The target is the copper chaperone PCu(A)C from Oceanococcus atlanticus.

Target sequence: MKPLLATLFVVWLSACGAPEPATPMTQAEAVSIEEAWIRETPPGAKVSAGYMRLVNAADAPARLIGATLAEAARAEIHTMFMQDGMMRMRQLENGLEIPARGQAALKVGGDHLMLMGLNTALTSGAQLSLQLQFADGSSTNISVPVKPAMGAADSHAHH

Starting binder sequence: DFFNFDHLFEGAPPELVREFMRKYRRLYRQYRRQMRAVRREMRRGRGRLTKDEELYLEANAVQGTAAFIAKIQELIKDFREKLAEARRRQ

The predicted pose of the binder on its target:
């Protein structure tokens, strides 16, 4: 919010006497983060995952290229694919594209945010500060709940 | 058994239960195969894996389990929708 306002005012002050074009939004400003959550971990776990839906209001594509949080040594955007009948993962080298006026998902069983080198257990109910980094150099911080892996589905099917 | 479906199947037509169980067993076999492969890689690399390689193998196991659970949740949702449809048709 504050960085957006500062950026807009600087650009605005450069134009005198003419109709001003709309100030372009940064990717962080244009992309809404919805339904974000991080999976809780048992004690001693070194990895976890983050999930979210990313909705782009801009007429140009956006690209999520990274993330950081205090609880992990690093976070990587991974994809899942099948190889020889087995699920495997690799880092998305170019990040995650969010189409113009469209959306992308980090979801269980698909592309996801892999949290690596955890320095603490992640307990359901906690809120973690996650910084998301976009290809245009913009970033945003979101507060993300830690939730059980079983989610909102019929919990009687898990133990 | 990894899951208990007794409550889900209560009063359900046998053909819906059989379809669900066929799909569940297929997903479970795939999950077991995935976990065996990860364990095999960990055994072969014991003492020789870098810290990053260990993290990637742990990540593979965690995400494989998460993917399996998510597919089961989708299967349960599909079952409930089919059951509701069957009850509307008498």

All structures and binding effects described here come from prediction, not measurement.

## Mutant 1: Y56E

Would the binder bind better or worse after Y56E? Worse, the prediction says. Y56, on the binder's third helix, hydrogen-bonds to the target's E76 and rests against H78 and M116. With glutamate there, the complex cannot be modelled reliably. The swap probably costs the ring's packing while bringing negative charge near E76.

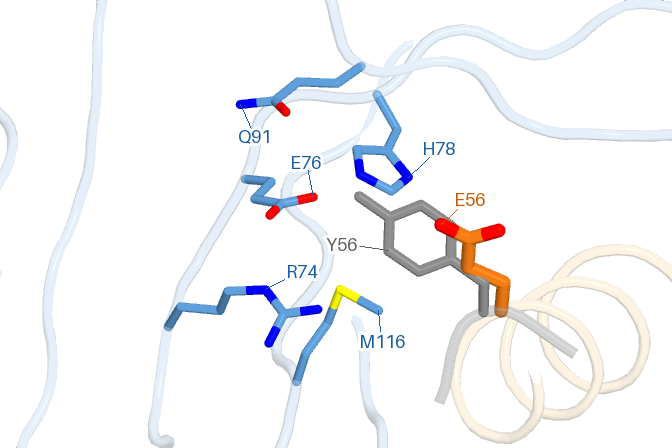
Y56E near the target's E76, H78 and M116, with the old side chain gray, the new one orange and target residues blue. Here and below, any dashes link polar atoms that lie close in one sampled model; the discussion ignores those that don't recur across predictions.

## Mutant 2: A59W+I69H

What is A59W+I69H likely to do to binding? Likely diminish it sharply. The binder's A59 fits against the target's V47 and M114, while I69 only grazes A149. The mutant's placement is uncertain. Tryptophan may be too large for the alanine's space, though neither swap is tested alone.

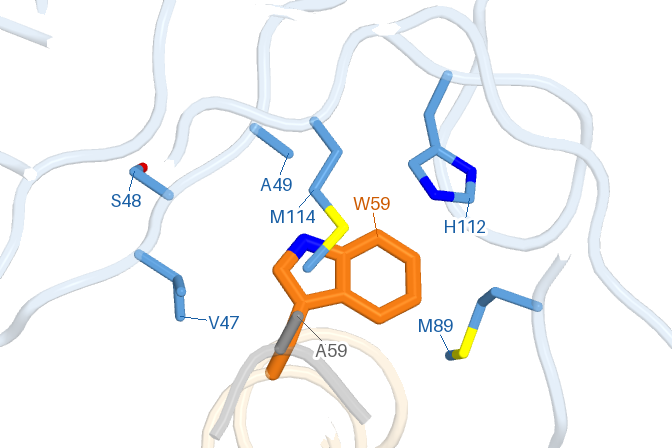
A59W beside the target's V47 and M114.

## Mutant 3: D52Q

Is the D52Q mutant predicted to be the better binder? No, it is predicted to be worse. The binder's D52 forms a salt bridge with the target's R74. No dependable arrangement emerges with neutral glutamine, which suggests that the charge pairing matters.

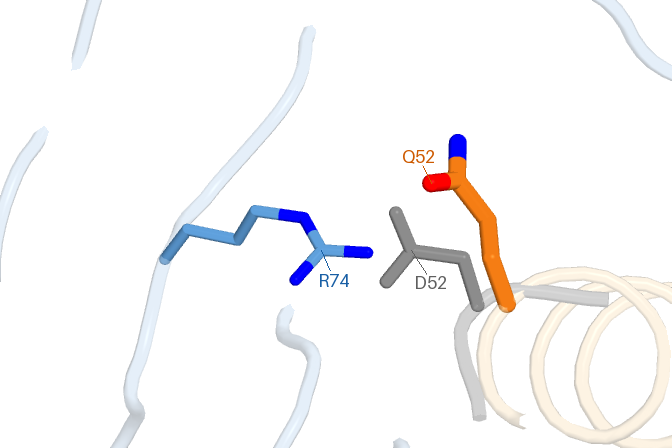
D52Q beside the target's R74.

## Mutant 4: Y56D

Do you think Y56D pushes the predicted affinity up or down? Far down. The binder gives up the tyrosine that meets the target's E76, H78 and M116, and the complex is again uncertain. Aspartate shares glutamate's charge and is shorter, so it is plausibly an even poorer substitute for the ring.

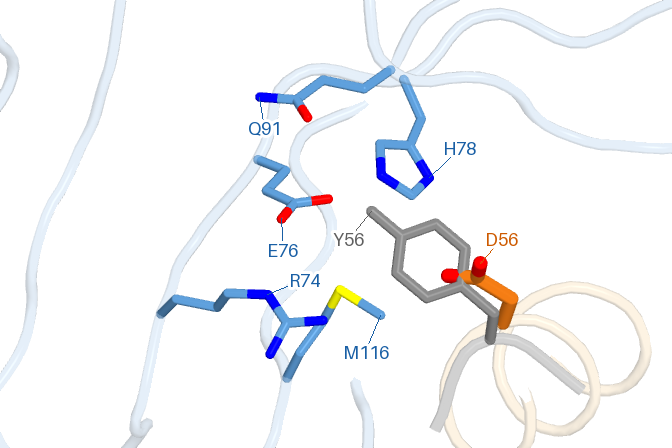
Y56D near the target's E76, H78 and M116.

## Mutant 5: I69Y

What does I69Y do to binding? Nothing notable; predicted binding holds steady. On the binder's third helix, I69 skims the target's A149, and tyrosine skims H158 instead. One marginal contact replaces another.

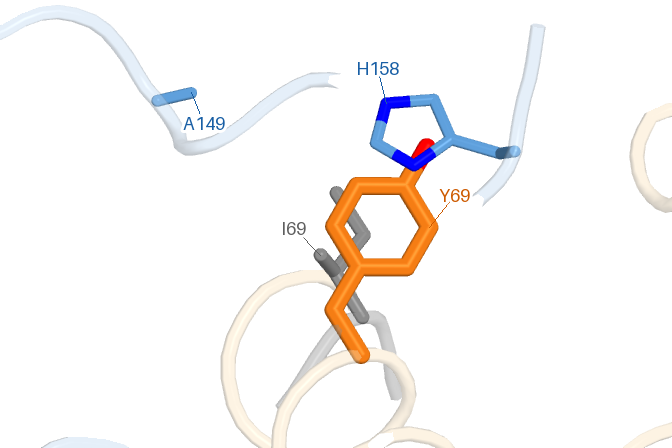
I69Y with the target's A149 and H158.

## Mutant 6: F3L

Would the binder bind better or worse after F3L? Neither, it should be similar. F3, in the binder's opening loop, lies against A157 and H158 in the target's tail. Leucine settles against nearby H156, so an aromatic ring seems unnecessary here.

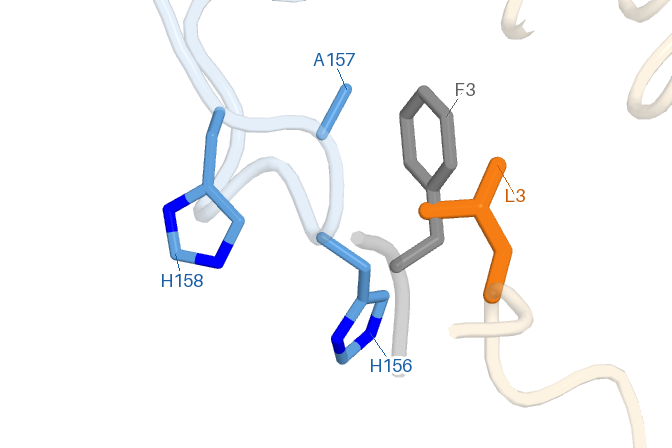
F3L with the target's H156, A157 and H158.

## Mutant 7: V62Q+I69F

What is V62Q+I69F likely to do to binding? Likely enhance it. The binder's Q62 keeps valine's packing against the target's R39 and V47, and its amide adds a hydrogen bond to the V47 backbone. F69 leans on the target's M150, where isoleucine hardly reached A149. Either change could help, and both carry forward in the new running best.

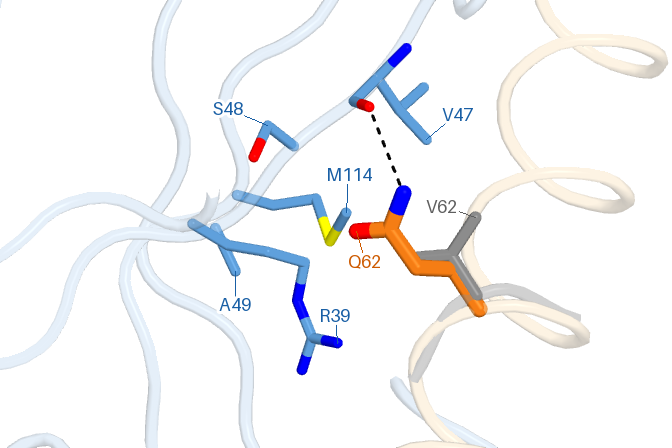
V62Q beside the target's R39 and V47.

## Mutant 8: L27Q

Is the L27Q mutant predicted to be the better binder? No, it is predicted to be comparable. Neither leucine nor glutamine at this site on the binder's second helix makes lasting contact with the target. The running best keeps leucine.

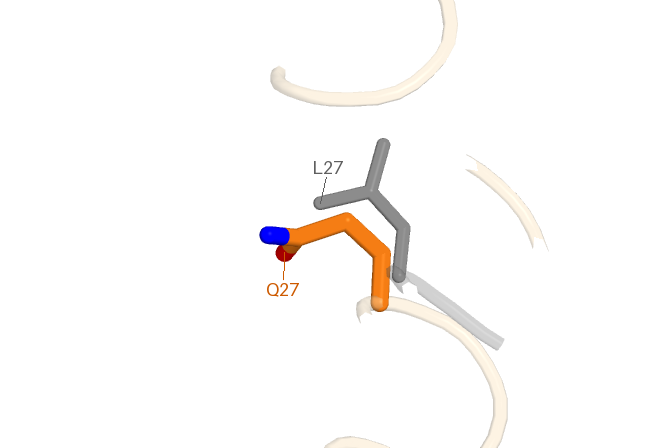
L27Q, with no target residue close enough to draw.

## Mutant 9: E41A+D52E+A70M+I76V

Which way would you expect E41A+D52E+A70M+I76V to move affinity? Down, in the model. The binder's A41 cannot keep glutamate's salt bridge to the target's R88. E52 still pairs with the target's R74, but its longer side chain brings like charge close to E76. M70 touches the target's V108 as alanine did, and V76 loses isoleucine's faint contact with H156.

Elsewhere, the binder's R33 gains a hydrogen bond to the target's G85 backbone, and A59 loses touch with the target's M89. The poorer charge pairing is a plausible cause, but no single swap can be blamed.

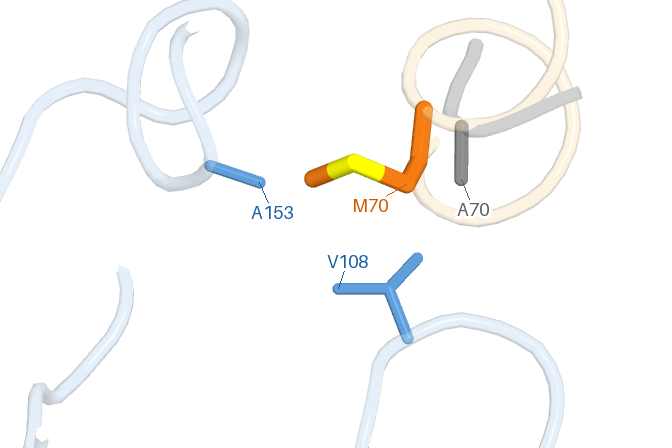
A70M near the target's V108 and A153.

## Mutant 10: E58G

What does E58G do to binding? It greatly weakens predicted binding. E58, on the binder's third helix, hydrogen-bonds to the backbone of the target's K46 and lies along K46 and V47. Glycine has no side chain to do either and may also loosen the helix. The modelled complex becomes unreliable.

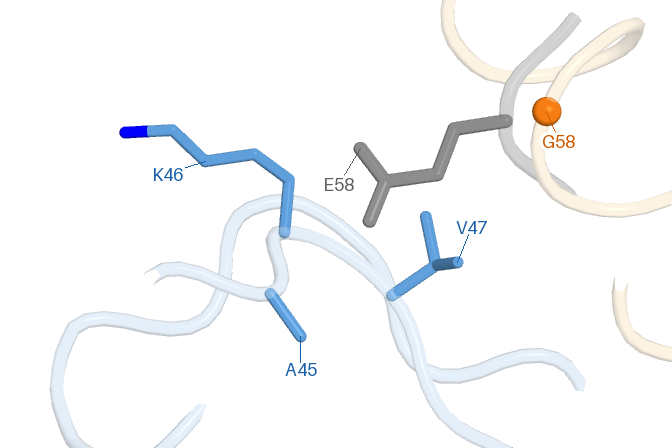
E58G beside the target's A45, K46 and V47.

## Mutant 11: E58Y

Would the binder bind better or worse after E58Y? Worse, according to the model. Tyrosine loses the hydrogen bond and packing with the target's K46, and only brushes V47. Bulk alone apparently cannot replace glutamate's fit.

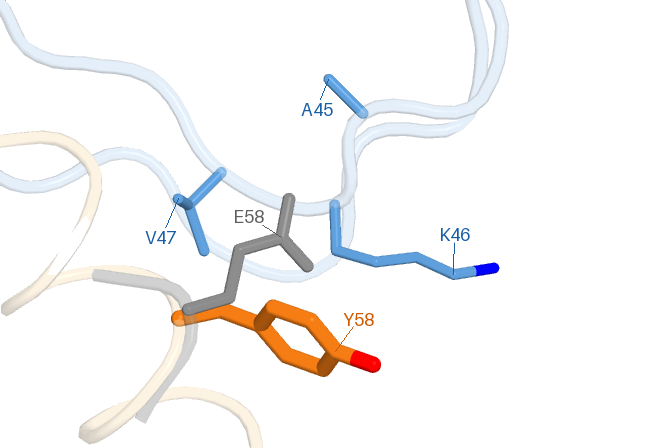
E58Y beside the target's A45, K46 and V47.

## Mutant 12: Q73R

What is Q73R likely to do to binding? Likely nothing. In the running best, Q73 hydrogen-bonds to the target's D154. Arginine could in principle pair with that acid, but it merely grazes M150, while the binder's H7 picks up the target's H159. These contacts with the tail seem to count for little.

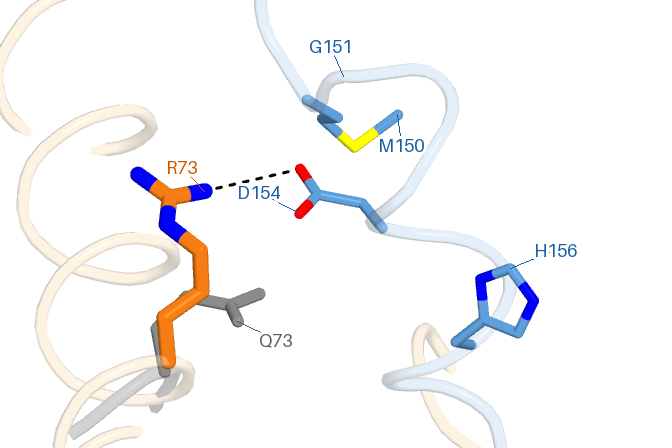
Q73R near the target's M150 and D154.

## Mutant 13: F69Y

Is the F69Y mutant predicted to be the better binder? No, the two are predicted to be much alike. Tyrosine keeps the ring against the target's M150 and also reaches G151. The added hydroxyl brings no evident benefit, so F69 stays.

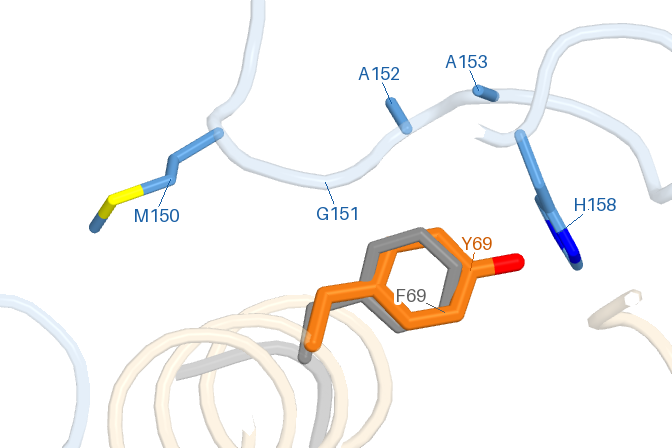
F69Y beside the target's M150 and G151.

## Mutant 14: A67V

Would you guess that A67V sends affinity up or down? Up, as computed. Both alanine and valine at this site on the binder's third helix contact the target's M87, but the larger valine may fit the methionine more snugly. The binder's F3 and Q73 also come to rest on the target's M150, so a small repositioning may contribute. V67 joins the running best.

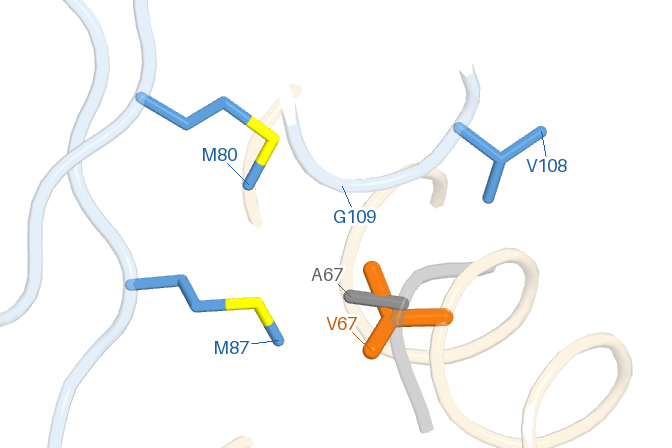
A67V near the target's M80, M87 and V108.

## Mutant 15: Y56F+N60F+Q63M+G64V

What does Y56F+N60F+Q63M+G64V do to binding? It strengthens predicted binding. All four swaps make the binder's third helix more hydrophobic. F56 gives up tyrosine's hydrogen bonds to the target's E76 and H78 and its contact with M116, but keeps a ring on H78 and reaches M89.

Where the binder's N60 only skimmed the target's M87, R88 and M89, F60 presses against them and M80 too. M63 retains glutamine's packing with the target's M80, M89, H112 and M114, and adds A49. V64 sits on the target's M87, which glycine scarcely reached.

The gain comes even though the binder's A37, E41 and A70 lose their respective contacts with the target's M86, R88 and V108. Flexible, nonpolar methionines mould well around hydrophobic side chains, so fuller coverage of this patch probably outweighs the losses. The credit belongs to the set, and all four swaps enter the running best.

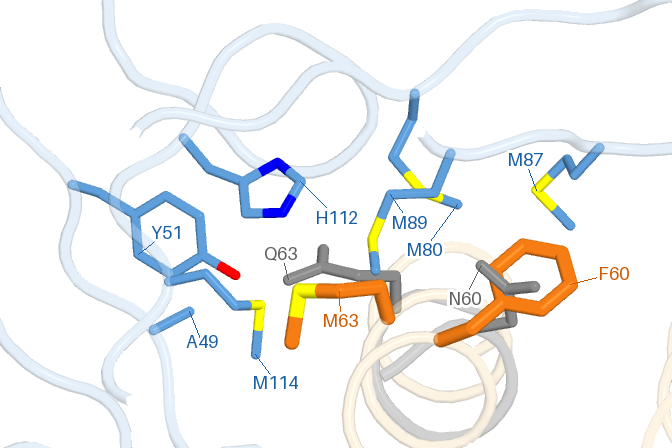
Q63M and N60F among the target's M80, M87, M89, H112 and M114.

## Mutant 16: H7P

Would the binder bind better or worse after H7P? Neither, it should be about the same. Proline can disrupt a helix, but at this site on the binder's first helix, neither residue steadily engages the target. H7 stays.

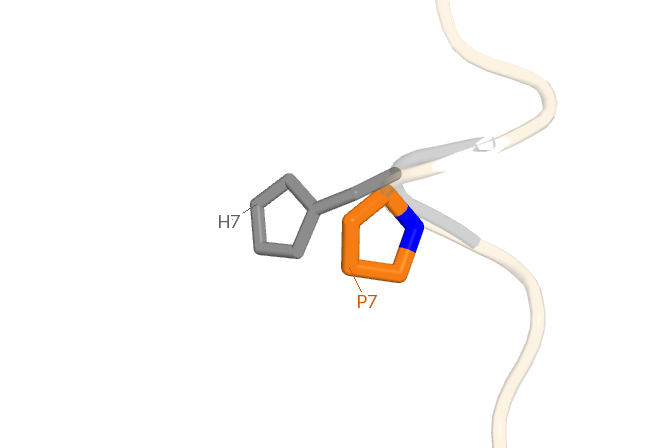
H7P, with no target residue near enough to show.

## Mutant 17: H7P+F69I

What is H7P+F69I likely to do to binding? Likely very little. The binder's position 7 remains unengaged, and isoleucine at 69 contacts the target's M150 just as phenylalanine does. Since H7P alone is neutral, the ring at 69 looks dispensable here. That hints that V62Q supplied the earlier paired gain, although the binder has since changed. Neither swap is kept.

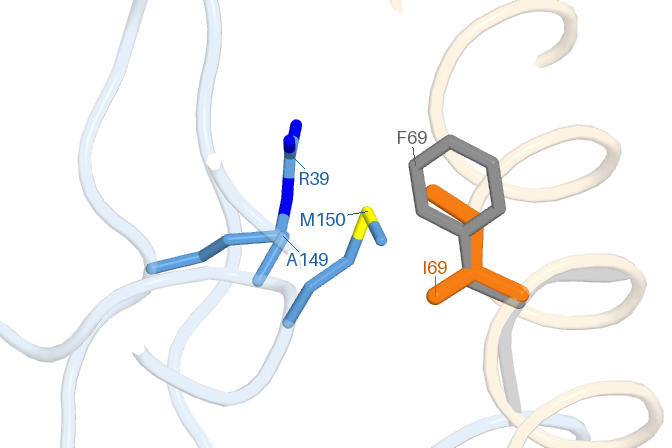
F69I near the target's R39, A149 and M150.

## What this target wants

The best design overall is mutant 15, which carries Y56F+N60F+V62Q+Q63M+G64V+A67V+I69F. It is predicted to bind far better than the starting design, and its interface is modelled with confidence.

Final binder sequence: DFFNFDHLFEGAPPELVREFMRKYRRLYRQYRRQMRAVRREMRRGRGRLTKDEELFLEAFAQMVTAVFFAKIQELIKDFREKLAEARRRQ

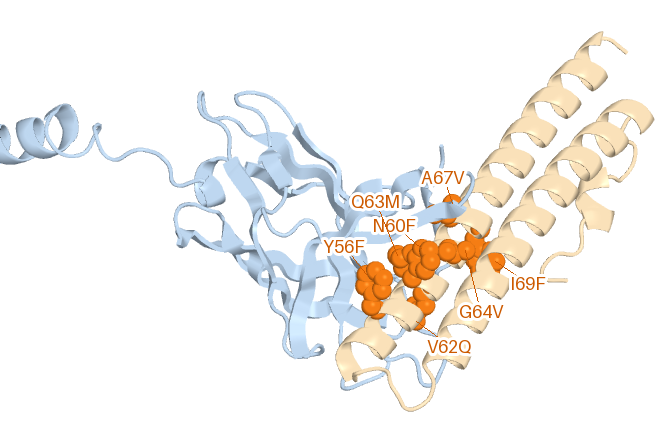
The final complex, with the target pale blue, the binder pale orange and side chains that differ from the start as orange spheres.

The predictions favor a binder whose third helix lays hydrophobic side chains over the target's M80, M87, M89 and M114. The favored set has aromatic rings at binder positions 56 and 60, methionine at 63, and valines at 64 and 67, though only V67's gain is shown alone. Position 59 probably needs to stay small.

Around that patch, the predictions favor well-placed polar groups. The binder's D52 pairs with the target's R74, while its E58, Q62 and second-helix Q34 hydrogen-bond to the target's backbone at K46, V47 and M87, respectively. Binder positions 3, 7, 27, 69 and 73 appear more forgiving.

The predictions argue against an acid at binder position 56, losing the charge at 52, and trading E58 for glycine or tyrosine. Tryptophan at 59 is suspect too, though it is seen only alongside another swap.